A loop proline, preceded by a pair of alanines, lay in the midst of the site studied here on a response regulator from Caulobacteraceae. The sequence used may represent a single domain of that protein, and the binder was an antibody Fv.

Target sequence: MRIPSILVIEDEALVALDLEFTLEEMGWSVAGSLGGVGQALAWLDREPCPDAALLDVNLGGETVFPVAKALAARRIPFAFATGYADMVARSDFSAAPTLIKPVDRDLLKQVLDGLLGKPAGAA

Starting binder: VH: QVQLQQSGAELVKPGASVKLSCTPSGFPILFHDMQWVKQRPEQGLEWIGRINPLTGNTKYDPKFQGKATITADTSSNTAYLQLSSLTSEDTAVYYCASYSIFNFLEPAMDYWGQGTTVTVSS VL: DIEMTQSPSSLGVSVGEKVTMSCKSSQNLYNPALEENALAWYQQKPGQSPKLLIYWASNRYSGVPDRFTGTGSGTDFTLTISSVKAEDLAVYYCQQYKSSPQTFGAGTKLELK

In silico complex, binder last:
Amino acid sequence: MRIPSILVIEDEALVALDLEFTLEEMGWSVAGSLGGVGQALAWLDREPCPDAALLDVNLGGETVFPVAKALAARRIPFAFATGYADMVARSDFSAAPTLIKPVDRDLLKQVLDGLLGKPAGAA
Amino acid sequence: QVQLQQSGAELVKPGASVKLSCTPSGFPILFHDMQWVKQRPEQGLEWIGRINPLTGNTKYDPKFQGKATITADTSSNTAYLQLSSLTSEDTAVYYCASYSIFNFLEPAMDYWGQGTTVTVSS
Amino acid sequence: DIEMTQSPSSLGVSVGEKVTMSCKSSQNLYNPALEENALAWYQQKPGQSPKLLIYWASNRYSGVPDRFTGTGSGTDFTLTISSVKAEDLAVYYCQQYKSSPQTFGAGTKLELK
């Protein structure tokens, strides 16, 4: 099985670094780690599609939903990891997996496996 | 084989409460958006509401606010619908239904329970 | 609330006929983020649970025969059965999932002439 790639959208640098370390320990390659909407959209236009994405909703005064739209248009599966779950619930992406911060490591692993299409019972 | 198994038929008196259960076999409810649908005899389908067990968020049709309470217990892998202050208008078949949150780009209800008949006798 | 109006309420058919039925919503069902119309069709045979046929207005669910076709956009949607079989005799419901509360049409009953 090849190493799955993931795009991380998180504007808090220390949170992003901790998340990158956690994802790599779980066997993911972090294809990009970006803190803003414009930066993420440009990245998606230039780079090969990742296998999945993990999105924080609040990116320093803007929301991630334009990035979520771009991912959906490319059929890239994603999950939210956020303290703003009510904001996701009111959005066009209310059906997406949403992890409430602080993110439990075992739950994160199960969600990531689910994004790759692994059976839920296998977790 | 994946199925949603619902609790058995209920015969109850007006003014009572009832709690219906829905237990999947083959997947954890933690990763399913669990929904409830009412069907009165010889009538169409009415959406009651939903719960996302991963976030705990619920939504209800306003006409079921105060009538219906949807909960989920991930440790028992079971979703519940509680109906309170029962009247003859609550006599119906109640279905649970779901979709996997990992198929959120296809969020229509593709898993359905067999239905639970609730009869409110006068 | 988004009101869903189905027509006709019932439809008599012979095996082999082409059948169309209508579903109209009081509001636009287009989801611009996904570029899809948030409309599903369900089939319910007597004594059975509903079964998903069509999602996003036009996508056949896995295992649904290709004689079932969903079309339409915005507020106007159609389910077509190209050549009816006896096993297709059921009530067909449309459902919007654009906004809460999600709502169903009243159904179209397909019955044998």
């Amino acid at each position: 099985m090849r190493i799955p790639s993931i795009l991380v959208i998180e504007d808090e640098a220390l949170v992003a670094l901790d998340l990158e370390f956690t994802l790599e320990e779980m066997g993911w390659s972090v294809a990009g780690s970006l803190g803003g909407v414009g930066q993420a959209l440009a990245w998606l236009d230039r780079e090969p599609c990742p296998d999945a994405a993990l999105l924080d909703v609040n990116l320093g005064g803007e929301t991630v939903f334009p990035v979520a739209k771009a991912l959906a248009a490319r059929r890239i599966p994603f999950a939210f990891a956020t303290g703003y779950a009510d904001m996701v619930a009111r959005s066009d992406f209310s059906a997406a997996p949403t992890l409430i911060k602080p993110v439990d490591r075992d739950l994160l692993k199960q969600v990531l496996d689910g994004l790759l299409g692994k059976p839920a019972g296998a977790a | 084989q994946v199925q949603l198994q619902q609790s058995g038929a209920e015969l109850v008196k007006p003014g009572a409460s009832v709690k219906l259960s829905c237990t999947p076999s083959g997947f954890p409810i933690l990763f399913h958006d669990m929904q409830w649908v009412k069907q009165r005899p010889e009538q169409g389908l009415e959406w009651i509401g939903r719960i996302n067990p991963l976030t705990g968020n619920t939504k209800y049709d306003p006409k079921f606010q105060g009538k219906a309470t949807i909960t989920a217990d991930t440790s028992s892998n079971t979703a519940y619908l509680q109906l309170s202050s029962l009247t003859s208008e609550d006599t119906a078949v109640y279905y649970c239904a779901s979709y996997s949150i990992f198929n959120f780009l296809e969020p229509a209800m593709d898993y359905w329970g067999q239905g639970t008949t609730v009869t409110v006798s006068s | 609330d988004i009101e869903m109006t189905q027509s006709p309420s019932s439809l008599g058919v012979s095996v082999g006929e082409k059948v169309t039925m209508s579903c109209k919503s009081s509001q636009n069902l287009y989801n611009p983020a996904l570029e899809e119309n948030a409309l599903a069709w369900y089939q319910q045979k007597p004594g059975q649970s509903p079964k998903l046929l069509i999602y996003w207005a036009s996508n056949r669910y896995s295992g649904v025969p290709d004689r079932f076709t969903g079309t339409g956009s915005g507020t106007d949607f159609t389910l077509t059965i190209s050549s009816v079989k006896a096993e297709d005799l059921a009530v067909y419901y449309c459902q919007q999932y654009k906004s809460s509360p999600q709502t169903f049409g009243a159904g179209t009953k397909l019955e044998l002439k």

All structures and effects on binding came from computational prediction, not from laboratory measurement. Residues are numbered sequentially along each chain rather than by an antibody convention. Each mutant was built on, and compared with, the best design up to that point, called the template.

In the starting model, target P97 was contacted by heavy-chain L54, I101, F102 and F104. Heavy-chain F31 and F102 reached the target helix spanning L107 to L115. Light-chain CDR-L1 lay against target K69, A72 and F93, and its E36 formed a salt bridge with target R75.

## Heavy-chain F102Y

The F102Y mutant was scored against the template, and its predicted binding was judged far worse. In CDR-H3, F102 had rested against target P97, V111, G114 and L115, whereas tyrosine retained only G114. Heavy-chain F31 also lost its contact with target L107. The added hydroxyl was probably hard to accommodate on this nonpolar surface, which offers few hydrogen-bonding partners. F102 was retained.

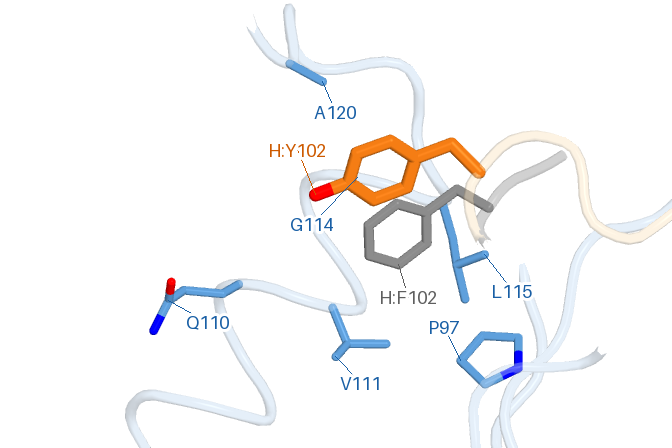
Heavy-chain F102Y with target P97, Q110, V111, G114, L115 and A120, showing the old side chain in gray, the new one in orange and target residues in blue. Each close-up shows one of several predicted models, with close polar atoms joined by dashes; the discussion ignores those that don't recur across predictions.

## Heavy-chain G56R

For G56R, the prediction was essentially no change from the template. Neither glycine nor arginine at this CDR-H2 position made a consistent contact with the target, so the long, charged side chain apparently had nothing to engage. The mutation was not kept.

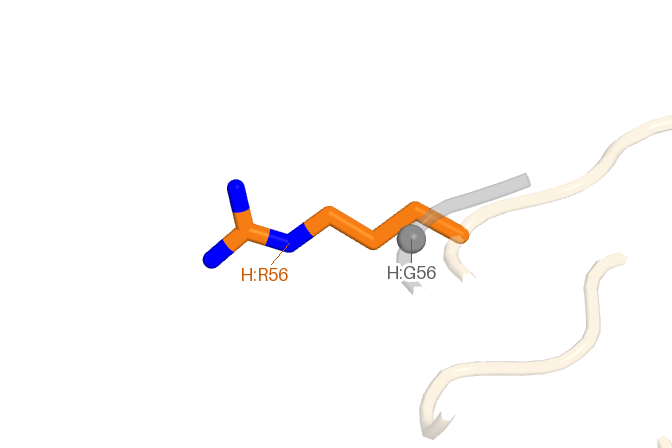
Heavy-chain G56R, with no target residue near enough to be drawn.

## Heavy-chain T55Q

With T55Q present, the binder's hold on the target was predicted to stay about the same. T55, in CDR-H2, had lain against the target strand residue T98, and glutamine preserved that contact while adding a hydrogen bond to it. However, neighboring heavy-chain L54 lost contact with target P97. The polar gain may have been offset by that loss of packing, and the template was unchanged.

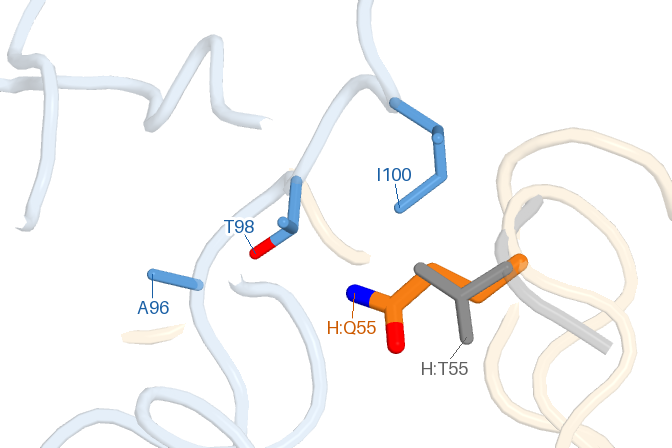
Heavy-chain T55Q with target A96, T98 and I100.

## Light-chain P32D

The P32D mutant was expected to bind the target more tightly than the template. Both proline and aspartate at this CDR-L1 position only grazed target K69, so the direct contacts did not explain the gain. A negative charge near the lysine may have been favorable, or removing proline may have let the loop settle differently, but no salt bridge was seen. P32D was carried forward in the new template.

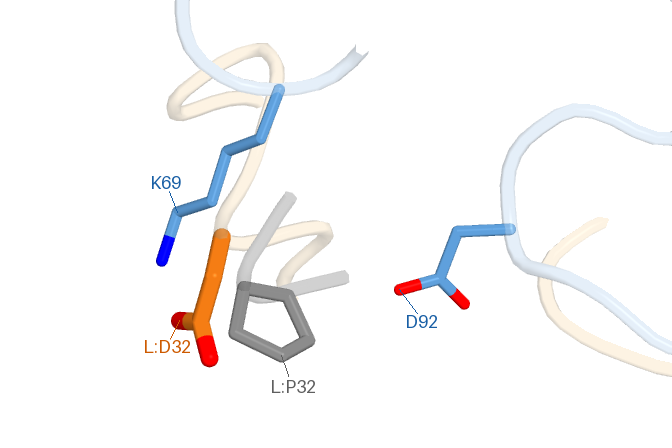
Light-chain P32D with target K69 and D92.

## Heavy-chain F31I

When F31I was compared with the template, its modelled binding was far weaker. The CDR-H1 phenylalanine had lain against target L107 and Q110, while isoleucine reached neither and only brushed target A120. Heavy-chain L54 gained a contact with target V111, but light-chain L34 lost a backbone hydrogen bond to target R75 that was present in the template. Hydrophobicity alone was evidently insufficient, and the reach and flat face of the ring seemed necessary to meet the helix. F31 was retained.

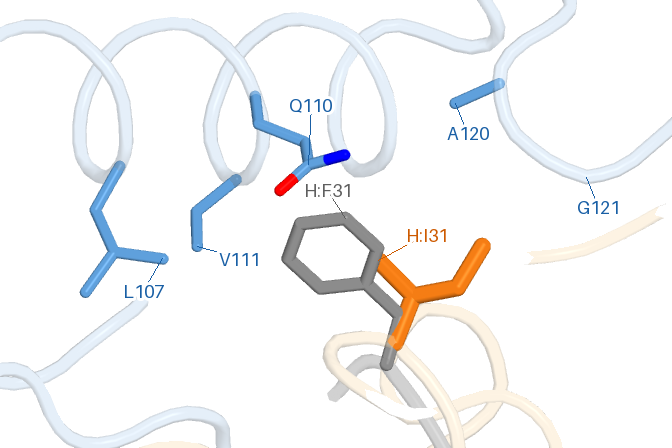
Heavy-chain F31I with target L107, Q110, V111, A120 and G121.

## Heavy-chain F104I

F104I was a predicted regression from the template. In CDR-H3, F104 had spanned target P77, F78, A95, A96, P97 and L115, of which isoleucine kept only F78 and A96.

The surrounding contacts shifted as well. Light-chain N31 met target D92 and light-chain L34 met target F93, but L34 lost both its contact with target A72 and its backbone hydrogen bond to target R75. Heavy-chain L105 also parted from R75. The smaller, branched side chain probably underfilled this broad hydrophobic patch and altered the seating of the nearby loops. The mutation was discarded.

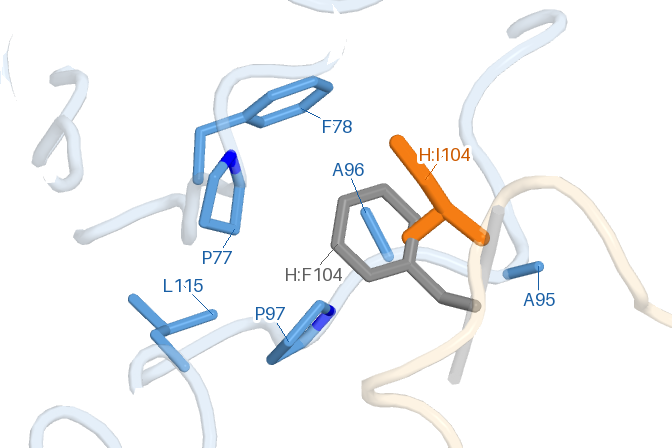
Heavy-chain F104I with target P77, F78, A95, A96, P97 and L115.

## Heavy-chain F102W

With F102W in place, the binder's hold on the target was predicted to loosen greatly. Tryptophan touched target V111, G114 and L115, just as phenylalanine did in this template, so the contacts did not account for the drop. Taken with the tyrosine mutant, the result suggested a surface poorly suited to a ring that is larger or carries a polar group. F102 again stayed.

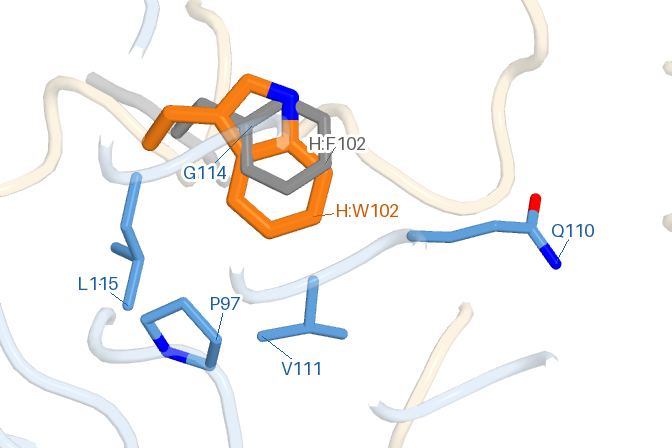
Heavy-chain F102W with target P97, Q110, V111, G114 and L115.

## Heavy-chain I101S

The I101S mutant was expected to bind less tightly than the template. Serine at this CDR-H3 position still touched target P97, as isoleucine had, but heavy-chain L54 lost its own contact with that proline. A small polar side chain presumably covered the proline ring less well and weakened the hydrophobic cluster around it. I101 was retained.

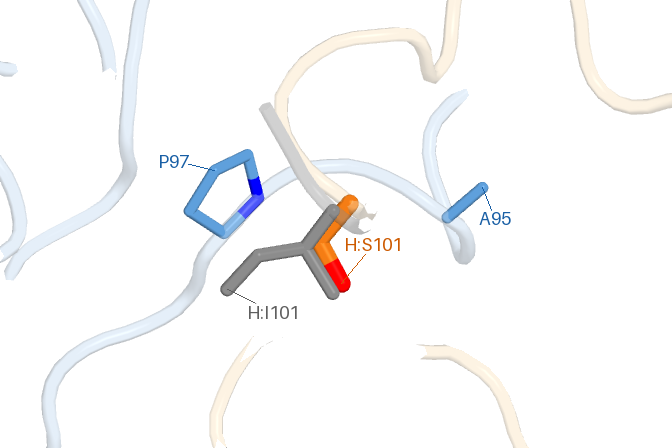
Heavy-chain I101S with target A95 and P97.

## Heavy-chain Y99R

Y99R was assessed against the template, and its computed binding was judged about equivalent. The CDR-H3 tyrosine had rested on target A95, whereas arginine made only glancing contact with it. Packing against this small alanine therefore appeared to contribute little. The mutation was not adopted.

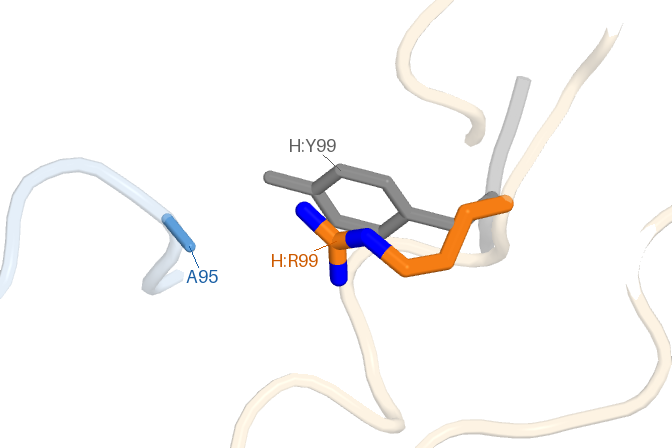
Heavy-chain Y99R with target A95.

## Light-chain L34F

L34F was a predicted improvement on the template. In CDR-L1, leucine had contacted target A72 and formed a backbone hydrogen bond with target R75. Phenylalanine kept both interactions and extended to target F93. The larger ring probably bridged the helix alanine and the loop phenylalanine, burying more nonpolar surface without disturbing the backbone. L34F joined P32D in the template.

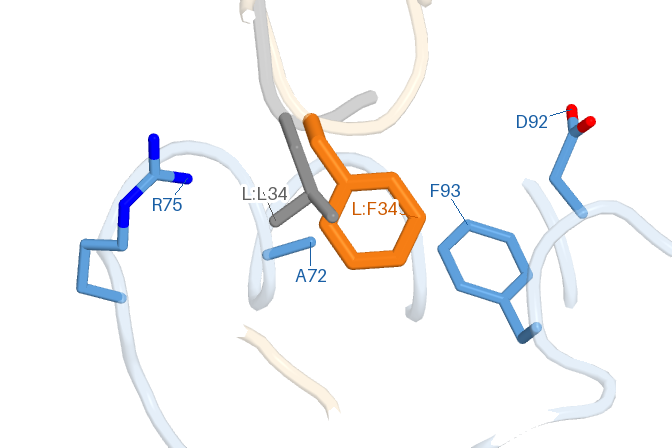
Light-chain L34F with target A72, R75, D92 and F93.

## Heavy-chain N57R

With N57R introduced, the modelled hold on the target remained about as it was. The CDR-H2 asparagine had only skimmed target A85, D86 and A89. Arginine lay against D86 and A89 and formed a salt bridge with D86. An ion pair at the margin of an interface may barely repay the cost of shedding water and ordering a flexible side chain, which could explain the flat result. The mutation was not kept.

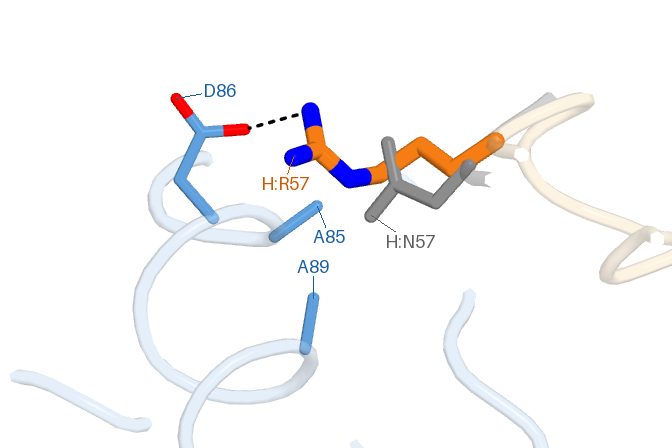
Heavy-chain N57R with target A85, D86 and A89.

## Heavy-chain N52L

The N52L mutant was expected to bind more tightly than the template. Asparagine and leucine at this CDR-H2 position both made only marginal contact with target S94, leaving the gain unexplained by the contacts. Leucine may have supported its own loop better, or been easier to shield from water than a polar amide. N52L was added to the template.

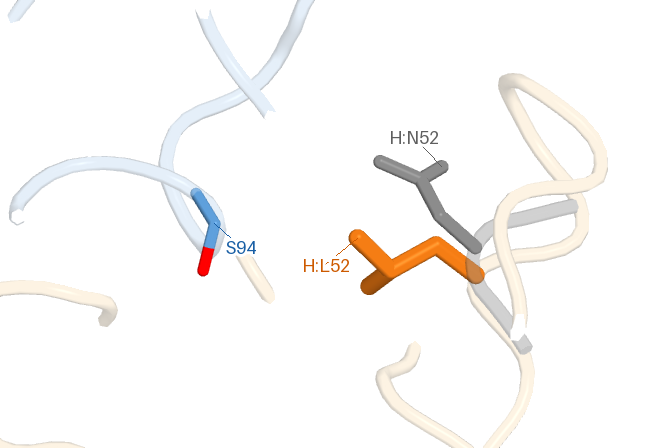
Heavy-chain N52L with target S94.

## Heavy-chain F102I

Set against the template, F102I was judged worse in predicted binding. Isoleucine kept the contacts with target V111, G114 and L115 but did not reach target P97, which phenylalanine touched in this template. The penalty was smaller than for tyrosine or tryptophan, although the templates differed. Together, these mutants suggested that the site preferred a wholly nonpolar side chain with the size and shape of phenylalanine, which was retained.

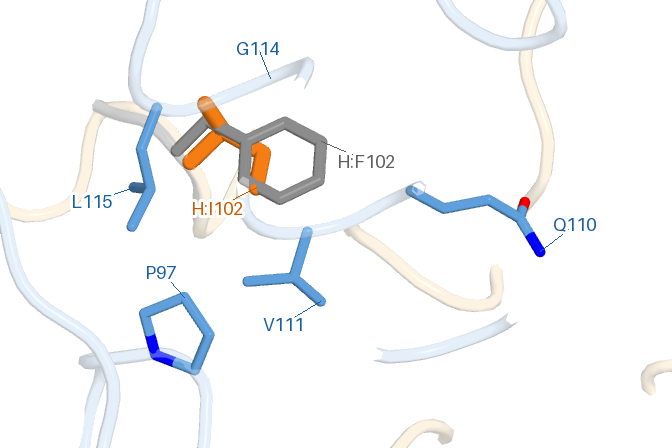
Heavy-chain F102I with target P97, Q110, V111, G114 and L115.

## Heavy-chain N103D

For N103D, the prediction showed no real change from the template. Although it lay between F102 and F104 in CDR-H3, this position had no stable contact with the target as either asparagine or aspartate. The added charge apparently found no partner, and the mutation was not adopted.

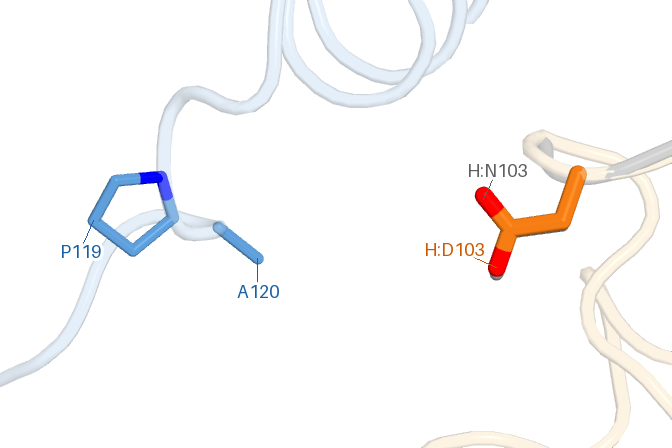
Heavy-chain N103D with target P119 and A120.

## Light-chain Y61Q

With Y61Q present, the binder's hold was predicted to remain much the same. Neither side chain at this CDR-L2 position engaged the target consistently, so removing the ring cost no lasting contact. The template was unchanged.

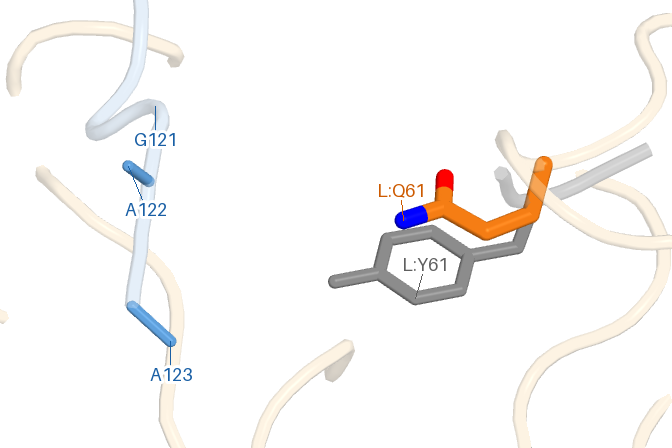
Light-chain Y61Q with target G121, A122 and A123.

## Light-chain S62T

The S62T mutant was expected to bind about as well as the template. Serine and threonine in CDR-L2 both lacked a persistent target contact. Light-chain F34 lost its contact with target A72 in this model, without an evident effect on the outcome. The mutation was not kept.

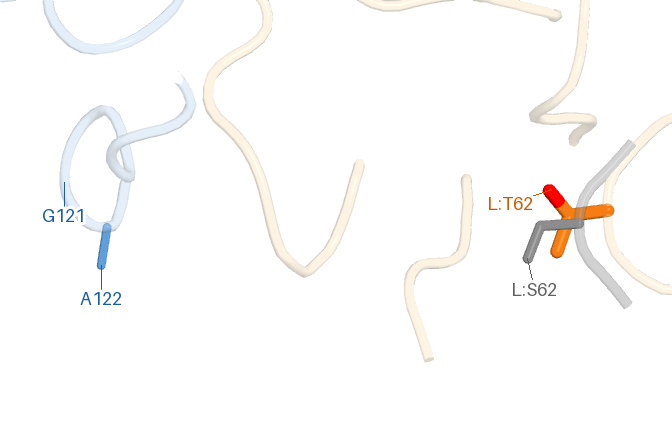
Light-chain S62T with target G121 and A122.

## Final design and site preferences

The best design combined light-chain P32D and L34F with heavy-chain N52L. Its predicted binding was far better than that of the starting binder, and its interface was modelled with confidence.

Final binder: VH: QVQLQQSGAELVKPGASVKLSCTPSGFPILFHDMQWVKQRPEQGLEWIGRILPLTGNTKYDPKFQGKATITADTSSNTAYLQLSSLTSEDTAVYYCASYSIFNFLEPAMDYWGQGTTVTVSS VL: DIEMTQSPSSLGVSVGEKVTMSCKSSQNLYNDAFEENALAWYQQKPGQSPKLLIYWASNRYSGVPDRFTGTGSGTDFTLTISSVKAEDLAVYYCQQYKSSPQTFGAGTKLELK

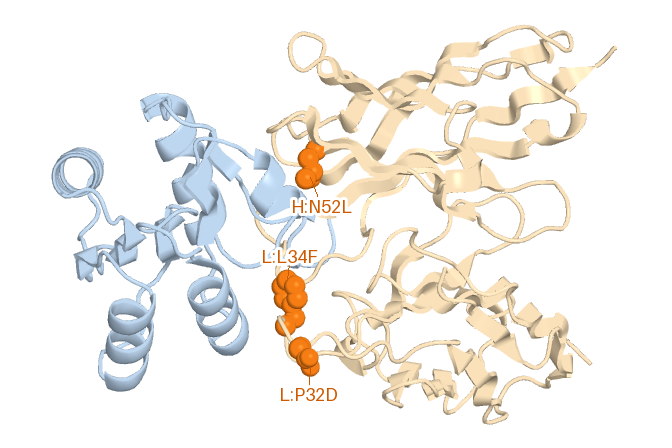
The whole final complex, with the target in pale blue, the binder in pale orange and the side chains that differ from the start as orange spheres.

The predictions favored an interface carried by closely fitted nonpolar side chains. Phenylalanine was preferred at heavy-chain position 31 against target L107, Q110 and V111, at position 102 against target P97, V111, G114 and L115, and at position 104 across target P77, F78 and A95 to P97. Heavy-chain position 101 favored isoleucine over serine beside the proline.

In the light chain, the predictions favored phenylalanine at position 34, between target A72 and F93. Its backbone hydrogen bond to target R75 and the salt bridge from light-chain E36 to the same arginine were both present in the final model, although neither was tested in isolation. Light-chain D32 and heavy-chain L52 were also favored, for reasons the contacts left unresolved.

The changes to avoid, according to the predictions, were isoleucine in place of any of the heavy-chain phenylalanines above, tyrosine or tryptophan at heavy-chain position 102, and a small polar residue at heavy-chain position 101. Added polar contacts with target T98 or D86 brought no net predicted benefit, and neither did mutations at positions that lacked a lasting contact with the target.